The target is a bacterial PD-(D/E)XK endonuclease-like domain-containing protein.

Target sequence: MMAAPGYNPLRWDCAAQGCFNLKRRPKIELFADCFPGRISFGDVDGIVEIGGNALLLEWKSEPRELPTGQRLLYQRLTRSGLCAAMVVVGDAETMLVDGTSIFDRGTRYPPHGYEPADLACIKRRLAAWSEWAERHPAIGLPR

Starting minibinder sequence: GRSPKVLSARAELNAEGRLVLTKQLPGRTRRIESTEEQLRELMEQTGAATPEELAEIVRRYLDSR

Backbone model:
């Protein structure tokens, strides 16, 4: 498929091309019996890794309070410093963003709710994390 | 998280030339106005040369749902 002026790398045509998440997403809830307390796999909207550091992306369509389980997951997961989690509030169809929250080293900023943000802000924060991750490889940390 | 059912959606430019998305949900309205910087970023990503062209791209996508 040839790109023309206005090529859309955001895949805004996905719905027209039959993206069938219901049929292709495994029912991972079936595995809860494998874990203590019947915890289950969490979904991750995005993940990137640089030098052994990871950043998780969680997308929310509205600035609702995070479920307690998700908040605890991000707090605990990021405590080591090897992972950060960024929650972005916006409309996935248009990519208009109006809020964000970040978990880093077990601490959430802002401590409650979300701070105002736009897409450009999100991109700047991701770039800053990328620069940090390149400078602080996790390779060689005590095991 | 469950996505709420969207009853209708529209995109338009406001008097300042910023893109405004309005979605009607059961019992409420979700509205997002772009910043100037966000508008420029979306124009770059879509290849739109003007805010009007970006709005048309977005409206056509929303209409094709």
């Amino acid at each position: 498929m040839m790109a023309a002026p206005g090529y859309n790398p955001l895949r805004w045509d996905c719905a027209a091309q039959g993206c069938f998440n219901l049929k292709r997403r495994p029912k991972i809830e079936l595995f809860a019996d494998c874990f203590p307390g019947r915890i289950s796999f969490g979904d991750v909207d995005g993940i990137v890794e640089i030098g052994g550091n990871a950043l998780l992306l969680e997308w929310k369509s509205e600035p609702r309070e995070l479920p307690t389980g998700q908040r605890l997951l991000y707090q605990r997961l990021t405590r080591s410093g090897l992972c950060a989690a960024m929650v972005v509030v916006g409309d996935a169809e248009t990519m208009l963003v109006d809020g964000t929250s970040i978990f880093d080293r077990g601490t959430r900023y802002p401590p409650h709710g979300y701070e105002p943000a736009d897409l450009a802000c999100i991109k700047r924060r991701l770039a800053a994390w990328s620069e940090w991750a390149e400078r602080h490889p996790a390779i060689g940390l005590p095991r | 998280g469950r996505s709420p059912k969207v009853l209708s959606a529209r995109a338009e430019l406001n008097a300042e030339g910023r893109l405004v998305l309005t979605k009607q949900l059961p019992g409420r309205t979700r509205r997002i106005e772009s910043t100037e910087e966000q508008l420029r970023e979306l124009m770059e990503q879509t290849g739109a040369a003007t805010p009007e062209e970006l709005a048309e791209i977005v409206r056509r996508y929303l209409d094709s749902r």

All structures and effects are computed rather than measured, with each outcome drawn from a comparison of predicted interfaces.

## Mutant 1: L21Q

L21Q replaces a leucine in the binder's second strand that rests against target D91 and T94. The substitution is predicted to weaken binding greatly, and the starting design remains the parent sequence. The mutant cannot be placed reliably on the target. Glutamine probably brings a polar amide into a sheltered space where it loses water without finding suitable hydrogen-bond partners.

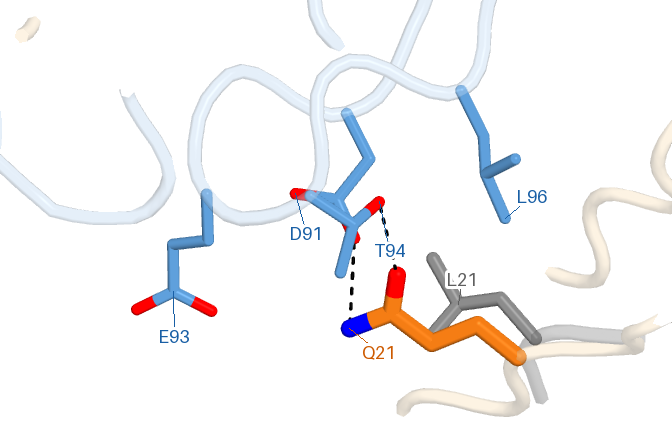
L21Q is shown with the old side chain in gray, the new one in orange, and target D91, E93, T94 and L96 in blue. Only one of the repeated predictions is pictured each time, with dashes for its possible hydrogen bonds; a bond that most other predictions lack is treated as absent in the text.

## Mutant 2: R28E

Binder R28, in the third strand, forms a salt bridge with target E62 and lies near the like charge of target R64. R28E ranks far lower and is discarded. Its binding geometry is uncertain, but the result suggests that turning the attraction to E62 into repulsion costs more than any pairing with R64 could return.

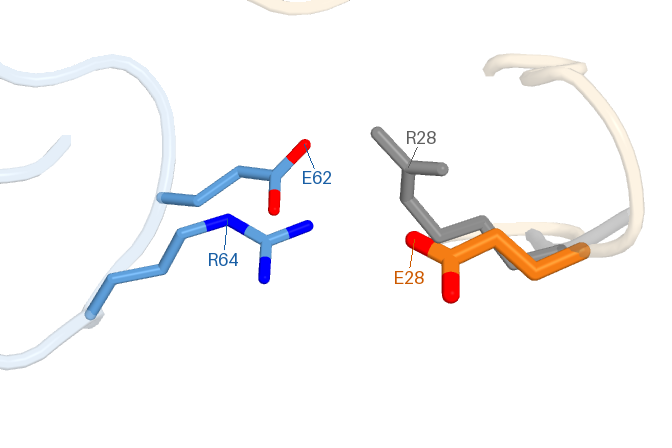
R28E is shown with target E62 and R64.

## Mutant 3: Y61I

Y61I changes a tyrosine in the binder's second helix that lies against target E93. The predicted effect is large and positive, and this mutant becomes the parent sequence. I61 keeps the E93 contact, while binder V58 and L62 now reach target T94 and binder L21 reaches target L96. A more compact nonpolar side chain may let the helix and the neighboring strand settle closer to the target.

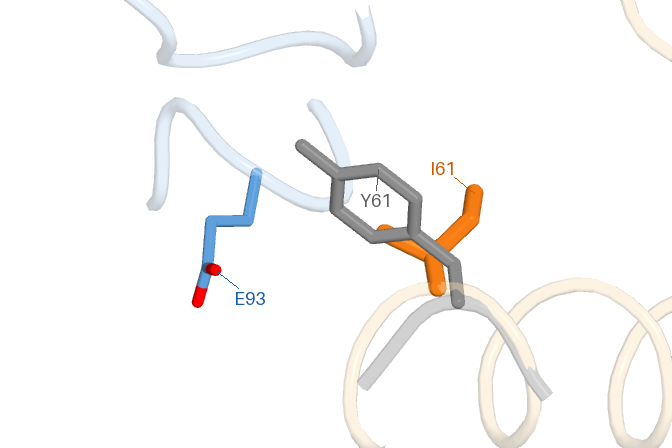
Y61I is shown with target E93, with the old binder superimposed on the new pose.

## Mutant 4: I61N

I61N puts a small polar residue in place of the isoleucine that touches target E93. The mutant ranks lower, so I61 stays. N61 has no persistent target contact. Binder L62 moves from target T94 to E93, and binder L21 loses target L96. Reduced size alone therefore seems insufficient at position 61, where nonpolar surface, and perhaps compatibility with a helix, also matter.

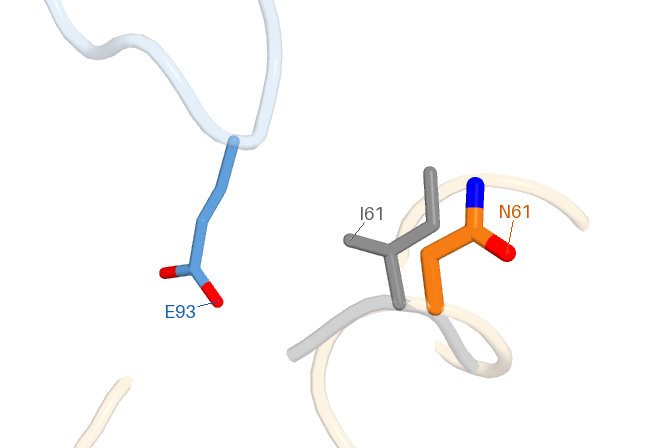
I61N is shown with target E93.

## Mutant 5: G47D

G47D adds an acidic side chain at a binder loop position with no lasting target contact. Predicted binding is essentially unchanged, and the substitution is not kept. D47 also stays clear of the target, which probably explains why the added charge matters little.

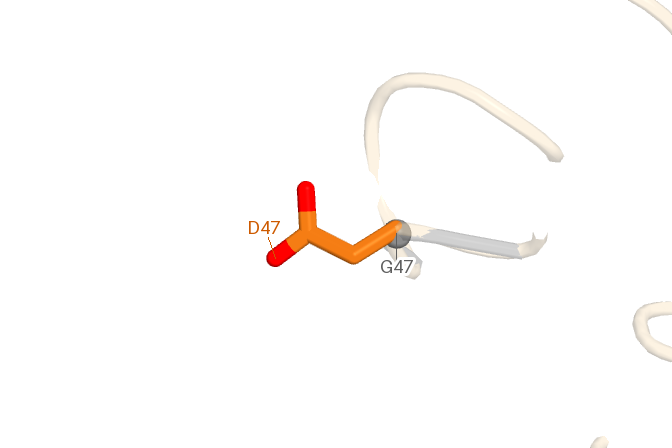
G47D is shown with the old binder superimposed on the new pose and no target residue close enough to draw.

## Mutant 6: T46H

T46H alters a residue in the binder's first helix that does not engage the target. It is predicted to strengthen binding and joins Y61I in the parent sequence. H46 makes no consistent target contact either, so the contacts do not explain the gain. An indirect effect on the binder's own fold is possible.

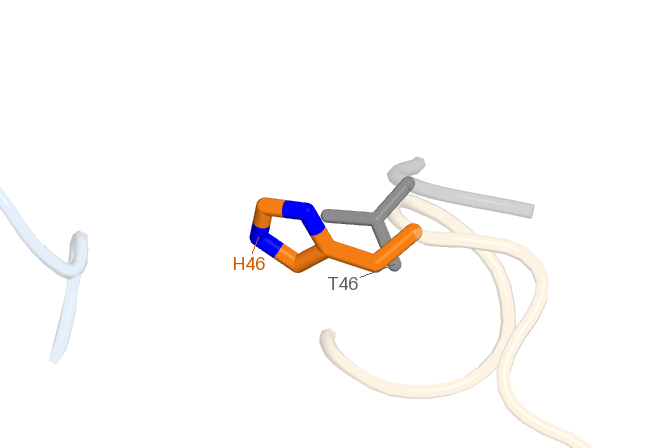
T46H is shown with no target residue in drawing range.

## Mutant 7: L21P/E37H

L21P/E37H changes both a strand and a helix of the binder. L21 contacts target D91 and L96, while E37, in the first helix, touches target A120, pairs with target R124 and sits near the like charge of target D118. The predicted effect is strongly negative, and neither substitution is retained. No dependable complex emerges. Proline lacks the backbone NH used in strand pairing and may distort the second strand, although its effect cannot be separated from that of E37H.

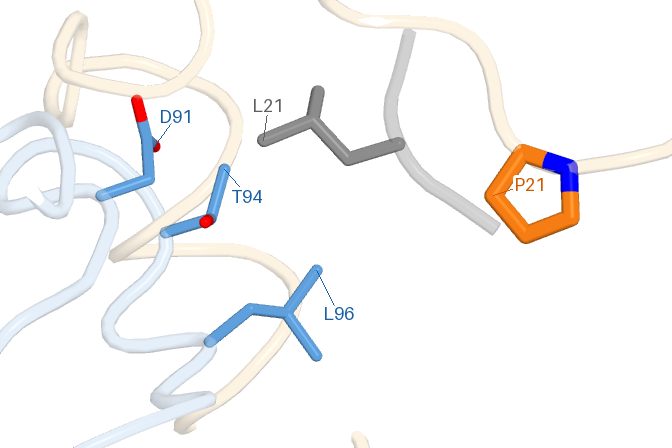
L21P is shown with target D91, T94 and L96, with the mutant superimposed on the earlier design's pose.

## Mutant 8: P4T/I61R

P4T/I61R replaces a binder loop proline that grazes target S61 and E62, together with the isoleucine against target E93. This mutant ranks far below the parent sequence and is dropped. T4 gains a hydrogen bond to E62, and R61 both touches E93 and hydrogen-bonds to its backbone. However, binder Q38 loses its packing against target V97, as does binder E41 against target L119. The long, charged arginine may shift the binder at the expense of its first helix, but either substitution could contribute.

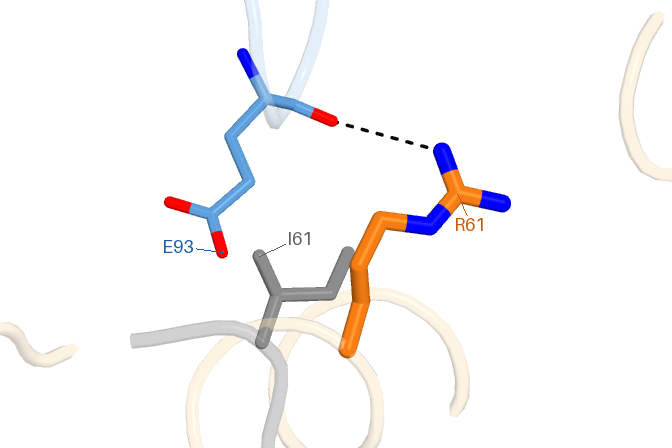
I61R is shown with target E93.

## Mutant 9: K23E

K23E reverses the charge of a lysine in the binder's second strand that forms salt bridges with target D91 and E93. Binding is predicted to weaken sharply, and K23 is kept. The mutant has no well-defined position on the target. A carboxylate facing these acidic residues would be expected to replace attraction with repulsion.

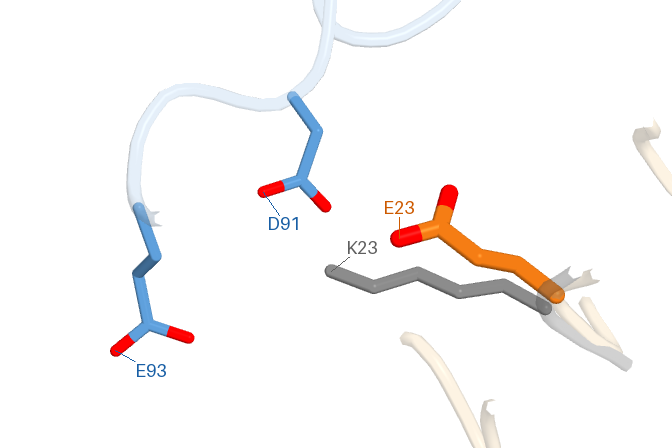
K23E is shown with target D91 and E93.

## Mutant 10: K23A/R65K

K23A/R65K removes the lysine paired with target D91 and E93 and shortens the binder's terminal arginine, which lies along E93 and forms a salt bridge with it. The pair ranks far lower and is not carried forward. The predicted complex is too uncertain for contacts to be assigned. Because R65K preserves its charge, loss of the K23 salt bridges is the more plausible cause, though neither substitution is tested alone.

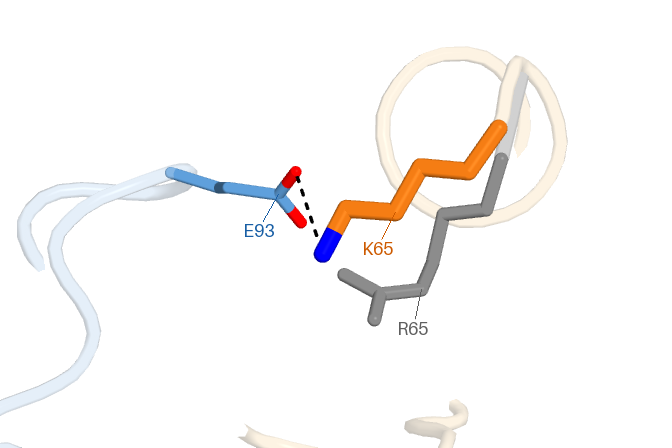
R65K is shown with target E93.

## Mutant 11: E36D

E36D shortens an acidic side chain in the binder's first helix that has no regular partner on the target. The predicted effect is neutral, and the parent sequence keeps E36. D36 likewise remains outside the interface, where a change that conserves charge is probably easy to accommodate.

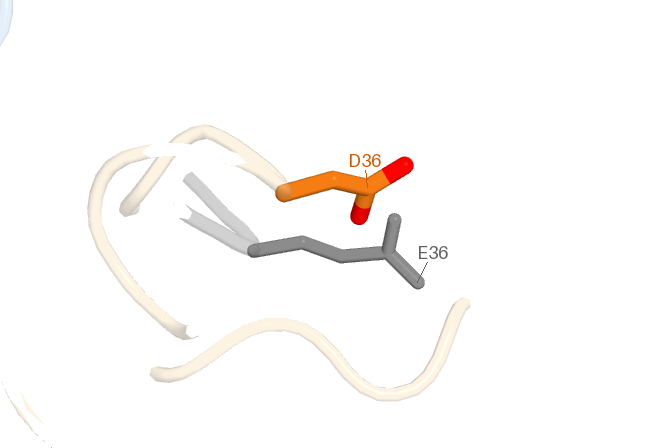
E36D is shown without target residues, as none is near enough to draw.

## Mutant 12: T29V/E37P

T29V/E37P combines substitutions in the binder's third strand and first helix. T29 has no stable target contact, whereas E37 touches target A120 and pairs with target R124 while lying close to the acidic target D118. The mutant ranks higher, and both substitutions enter the parent sequence. V29 stays out of contact, and P37 only brushes D118 and A120. Relief of repulsion from D118 may outweigh the lost salt bridge, and proline is often accepted near the start of a helix. Valine also suits strands, so the gain cannot be assigned to either substitution.

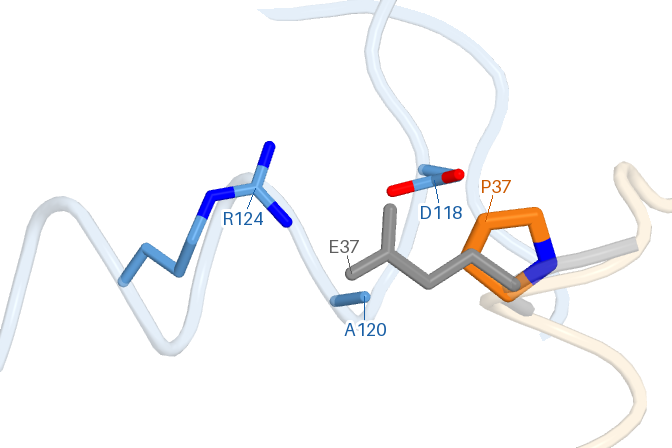
E37P is shown with target D118, A120 and R124.

## Mutant 13: S64N

S64N changes a serine at the end of the binder's second helix that makes no sustained contact with the target. The ranking hardly moves, and S64 is retained. N64 just reaches target D13, a contact apparently too marginal to matter.

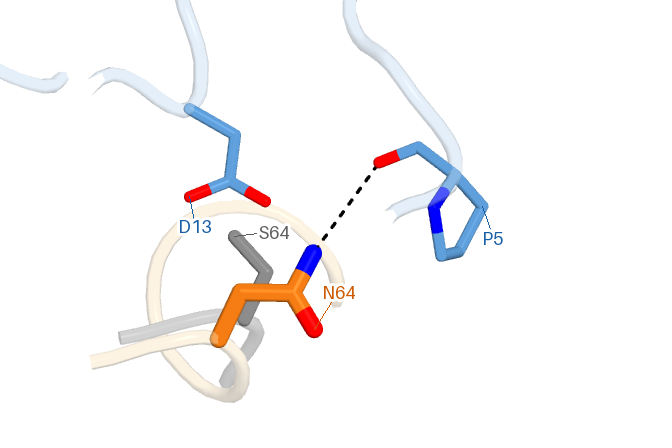
S64N is shown with target P5 and D13.

## Mutant 14: P4E/Q38E

P4E/Q38E adds negative charge at separate binder sites. P4 lightly contacts target S61 and E62. Q38, in the first helix, nestles against target L96, V97, D118 and L119 and hydrogen-bonds to the backbone of V97 and L119. The combination is predicted to weaken binding and is set aside.

E4 forms a salt bridge with target R64, and binder R30 gains one with E62. E38 keeps the modelled backbone hydrogen bonds but loses packing against V97, while binder L19 and L21 both lose L96. A partly buried charge near D118 and poorer nonpolar packing may outweigh the new salt bridges, although the share of each substitution is unresolved.

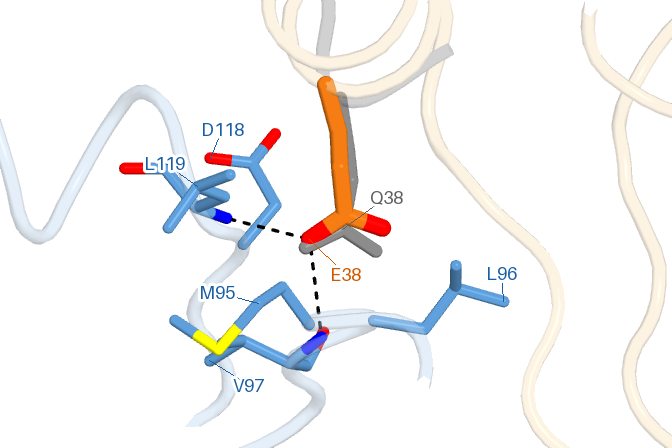
Q38E is shown with target M95, L96, V97, D118 and L119.

## Mutant 15: S34W

S34W places a bulky aromatic residue in a binder loop where serine makes only glancing contact with target L96. The predicted effect is large and negative, leaving the parent sequence unchanged. No reliable binding arrangement is found. Although L96 offers nonpolar surface, there is probably too little room for an indole ring without displacing nearby interface residues.

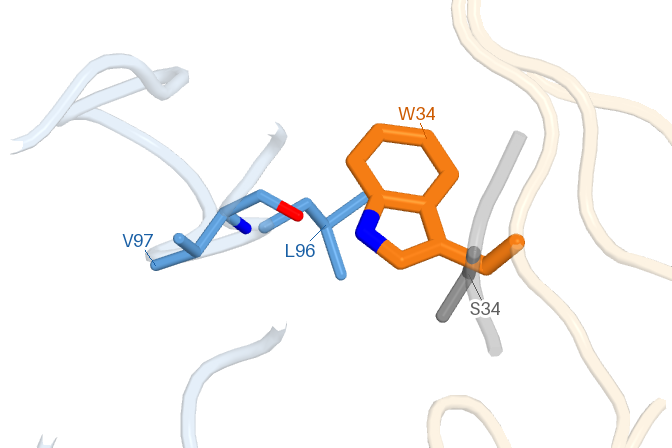
S34W is shown with target L96 and V97.

## Mutant 16: R30E

Binder R30, in the third strand, hydrogen-bonds to the backbone of target S61, lies against target E62 and forms a salt bridge with target D98. R30E is predicted to weaken binding severely and is not adopted. The mutant's placement is unresolved. Glutamate cannot replace arginine as a hydrogen-bond donor, and it would probably be repelled by both E62 and D98.

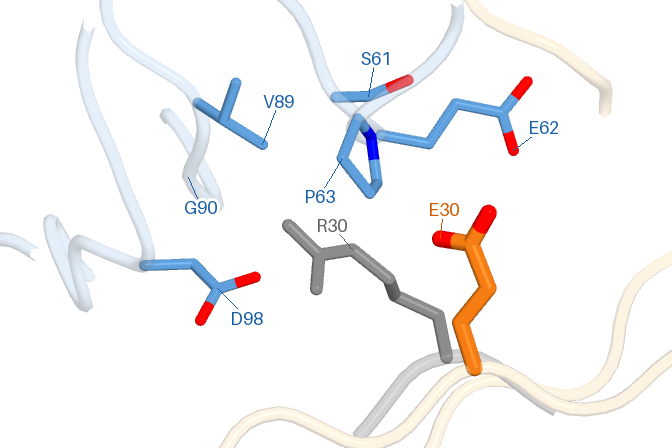
R30E is shown with target S61, E62, P63, V89, G90 and D98.

## Mutant 17: I32V

I32V trims a single carbon from a residue in the binder's third strand that fits against target G90, L96 and D98. The mutant ranks far lower, so I32 remains. No trustworthy interface is available to explain so large an effect from so small a change. The full length of isoleucine may be needed to fill the space over G90, which has no side chain of its own.

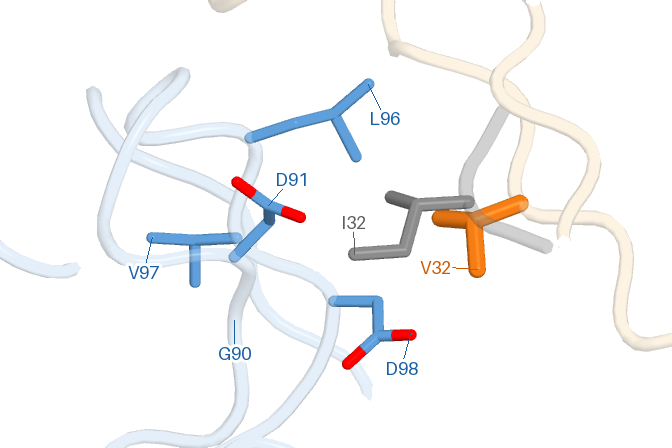
I32V is shown with target G90, D91, L96, V97 and D98.

## Mutant 18: P4Q/V58L

P4Q/V58L replaces the binder proline that skims target S61 and E62 and a second-helix valine that contacts target T94. Predicted binding stays about level, and neither substitution is kept. Q4 has no persistent target contact, while L58 maintains the one with T94. Both positions appear to have some latitude, although opposing effects could cancel.

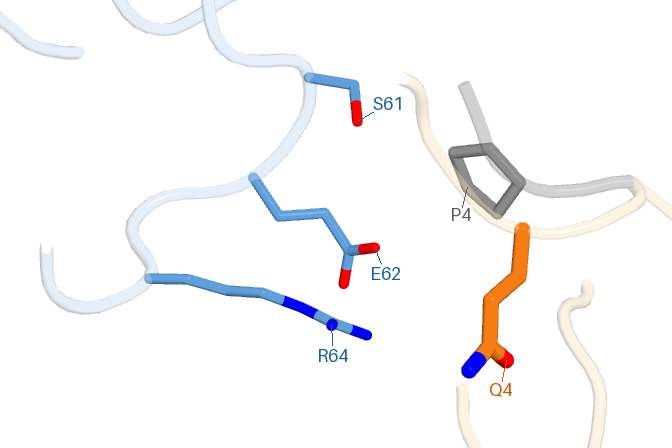
P4Q is shown with target S61, E62 and R64.

## Mutant 19: I32K

I32K introduces a flexible, positively charged side chain where the binder's isoleucine meets target G90, L96 and D98. The predicted effect is strongly negative, and the parent sequence stands. The mutant does not adopt a credible bound position. Although lysine could in principle pair with D98, this result and that of I32V suggest that the site depends on a close nonpolar fit.

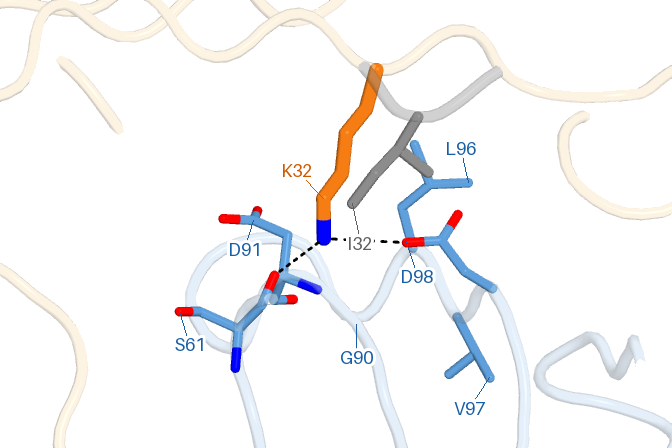
I32K is shown with target S61, G90, D91, L96, V97 and D98.

## Final design and target preferences

The best design is T29V/E37P/T46H/Y61I. It ranks far higher than the starting design, and its interface is predicted with confidence.

Final sequence: GRSPKVLSARAELNAEGRLVLTKQLPGRVRRIESTEPQLRELMEQHGAATPEELAEIVRRILDSR

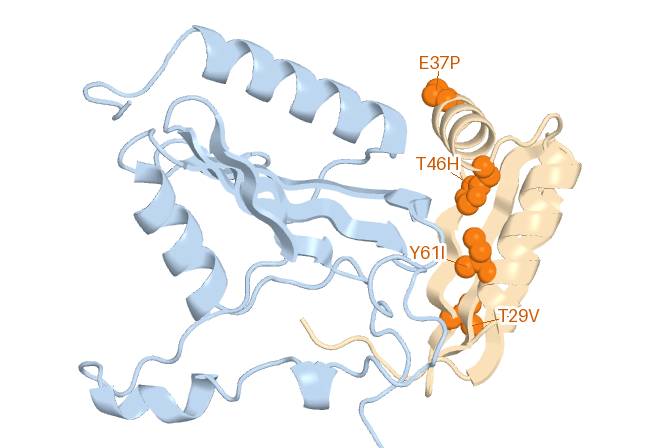
The whole final complex is shown with the target in pale blue, the binder in pale orange and the side chains that differ from the start as orange spheres.

The predictions favor a closely fitted nonpolar surface over the target segment from G90 to D98. Binder L19, L21, I32 and L42 gather around target L96, with leucine preferred at position 21 and isoleucine at 32. Binder V58, I61 and L62 extend this surface to target E93 and T94, and position 61 does best with a compact aliphatic side chain.

Around this center, the predictions favor positive charges facing the target's acidic residues: binder K23 toward D91 and E93, R28 toward E62, and R30 toward D98. Binder R65 also pairs with E93, though its separate contribution is unknown. Binder Q38 supplies a neutral amide to the backbone of target V97 and L119, flanked by binder T35 at target D118 and binder E41 at target K123. These last roles, like those of L19 and L42, rest mainly on modelled contacts.

The changes to avoid, according to the predictions, are charge reversal at binder positions 23, 28 or 30, polar residues at 21 or 61, a shorter or charged side chain at 32, and great bulk at 34. New hydrogen bonds or salt bridges bring no net predicted gain in the mutants that also lose packing around target L96, V97 or L119.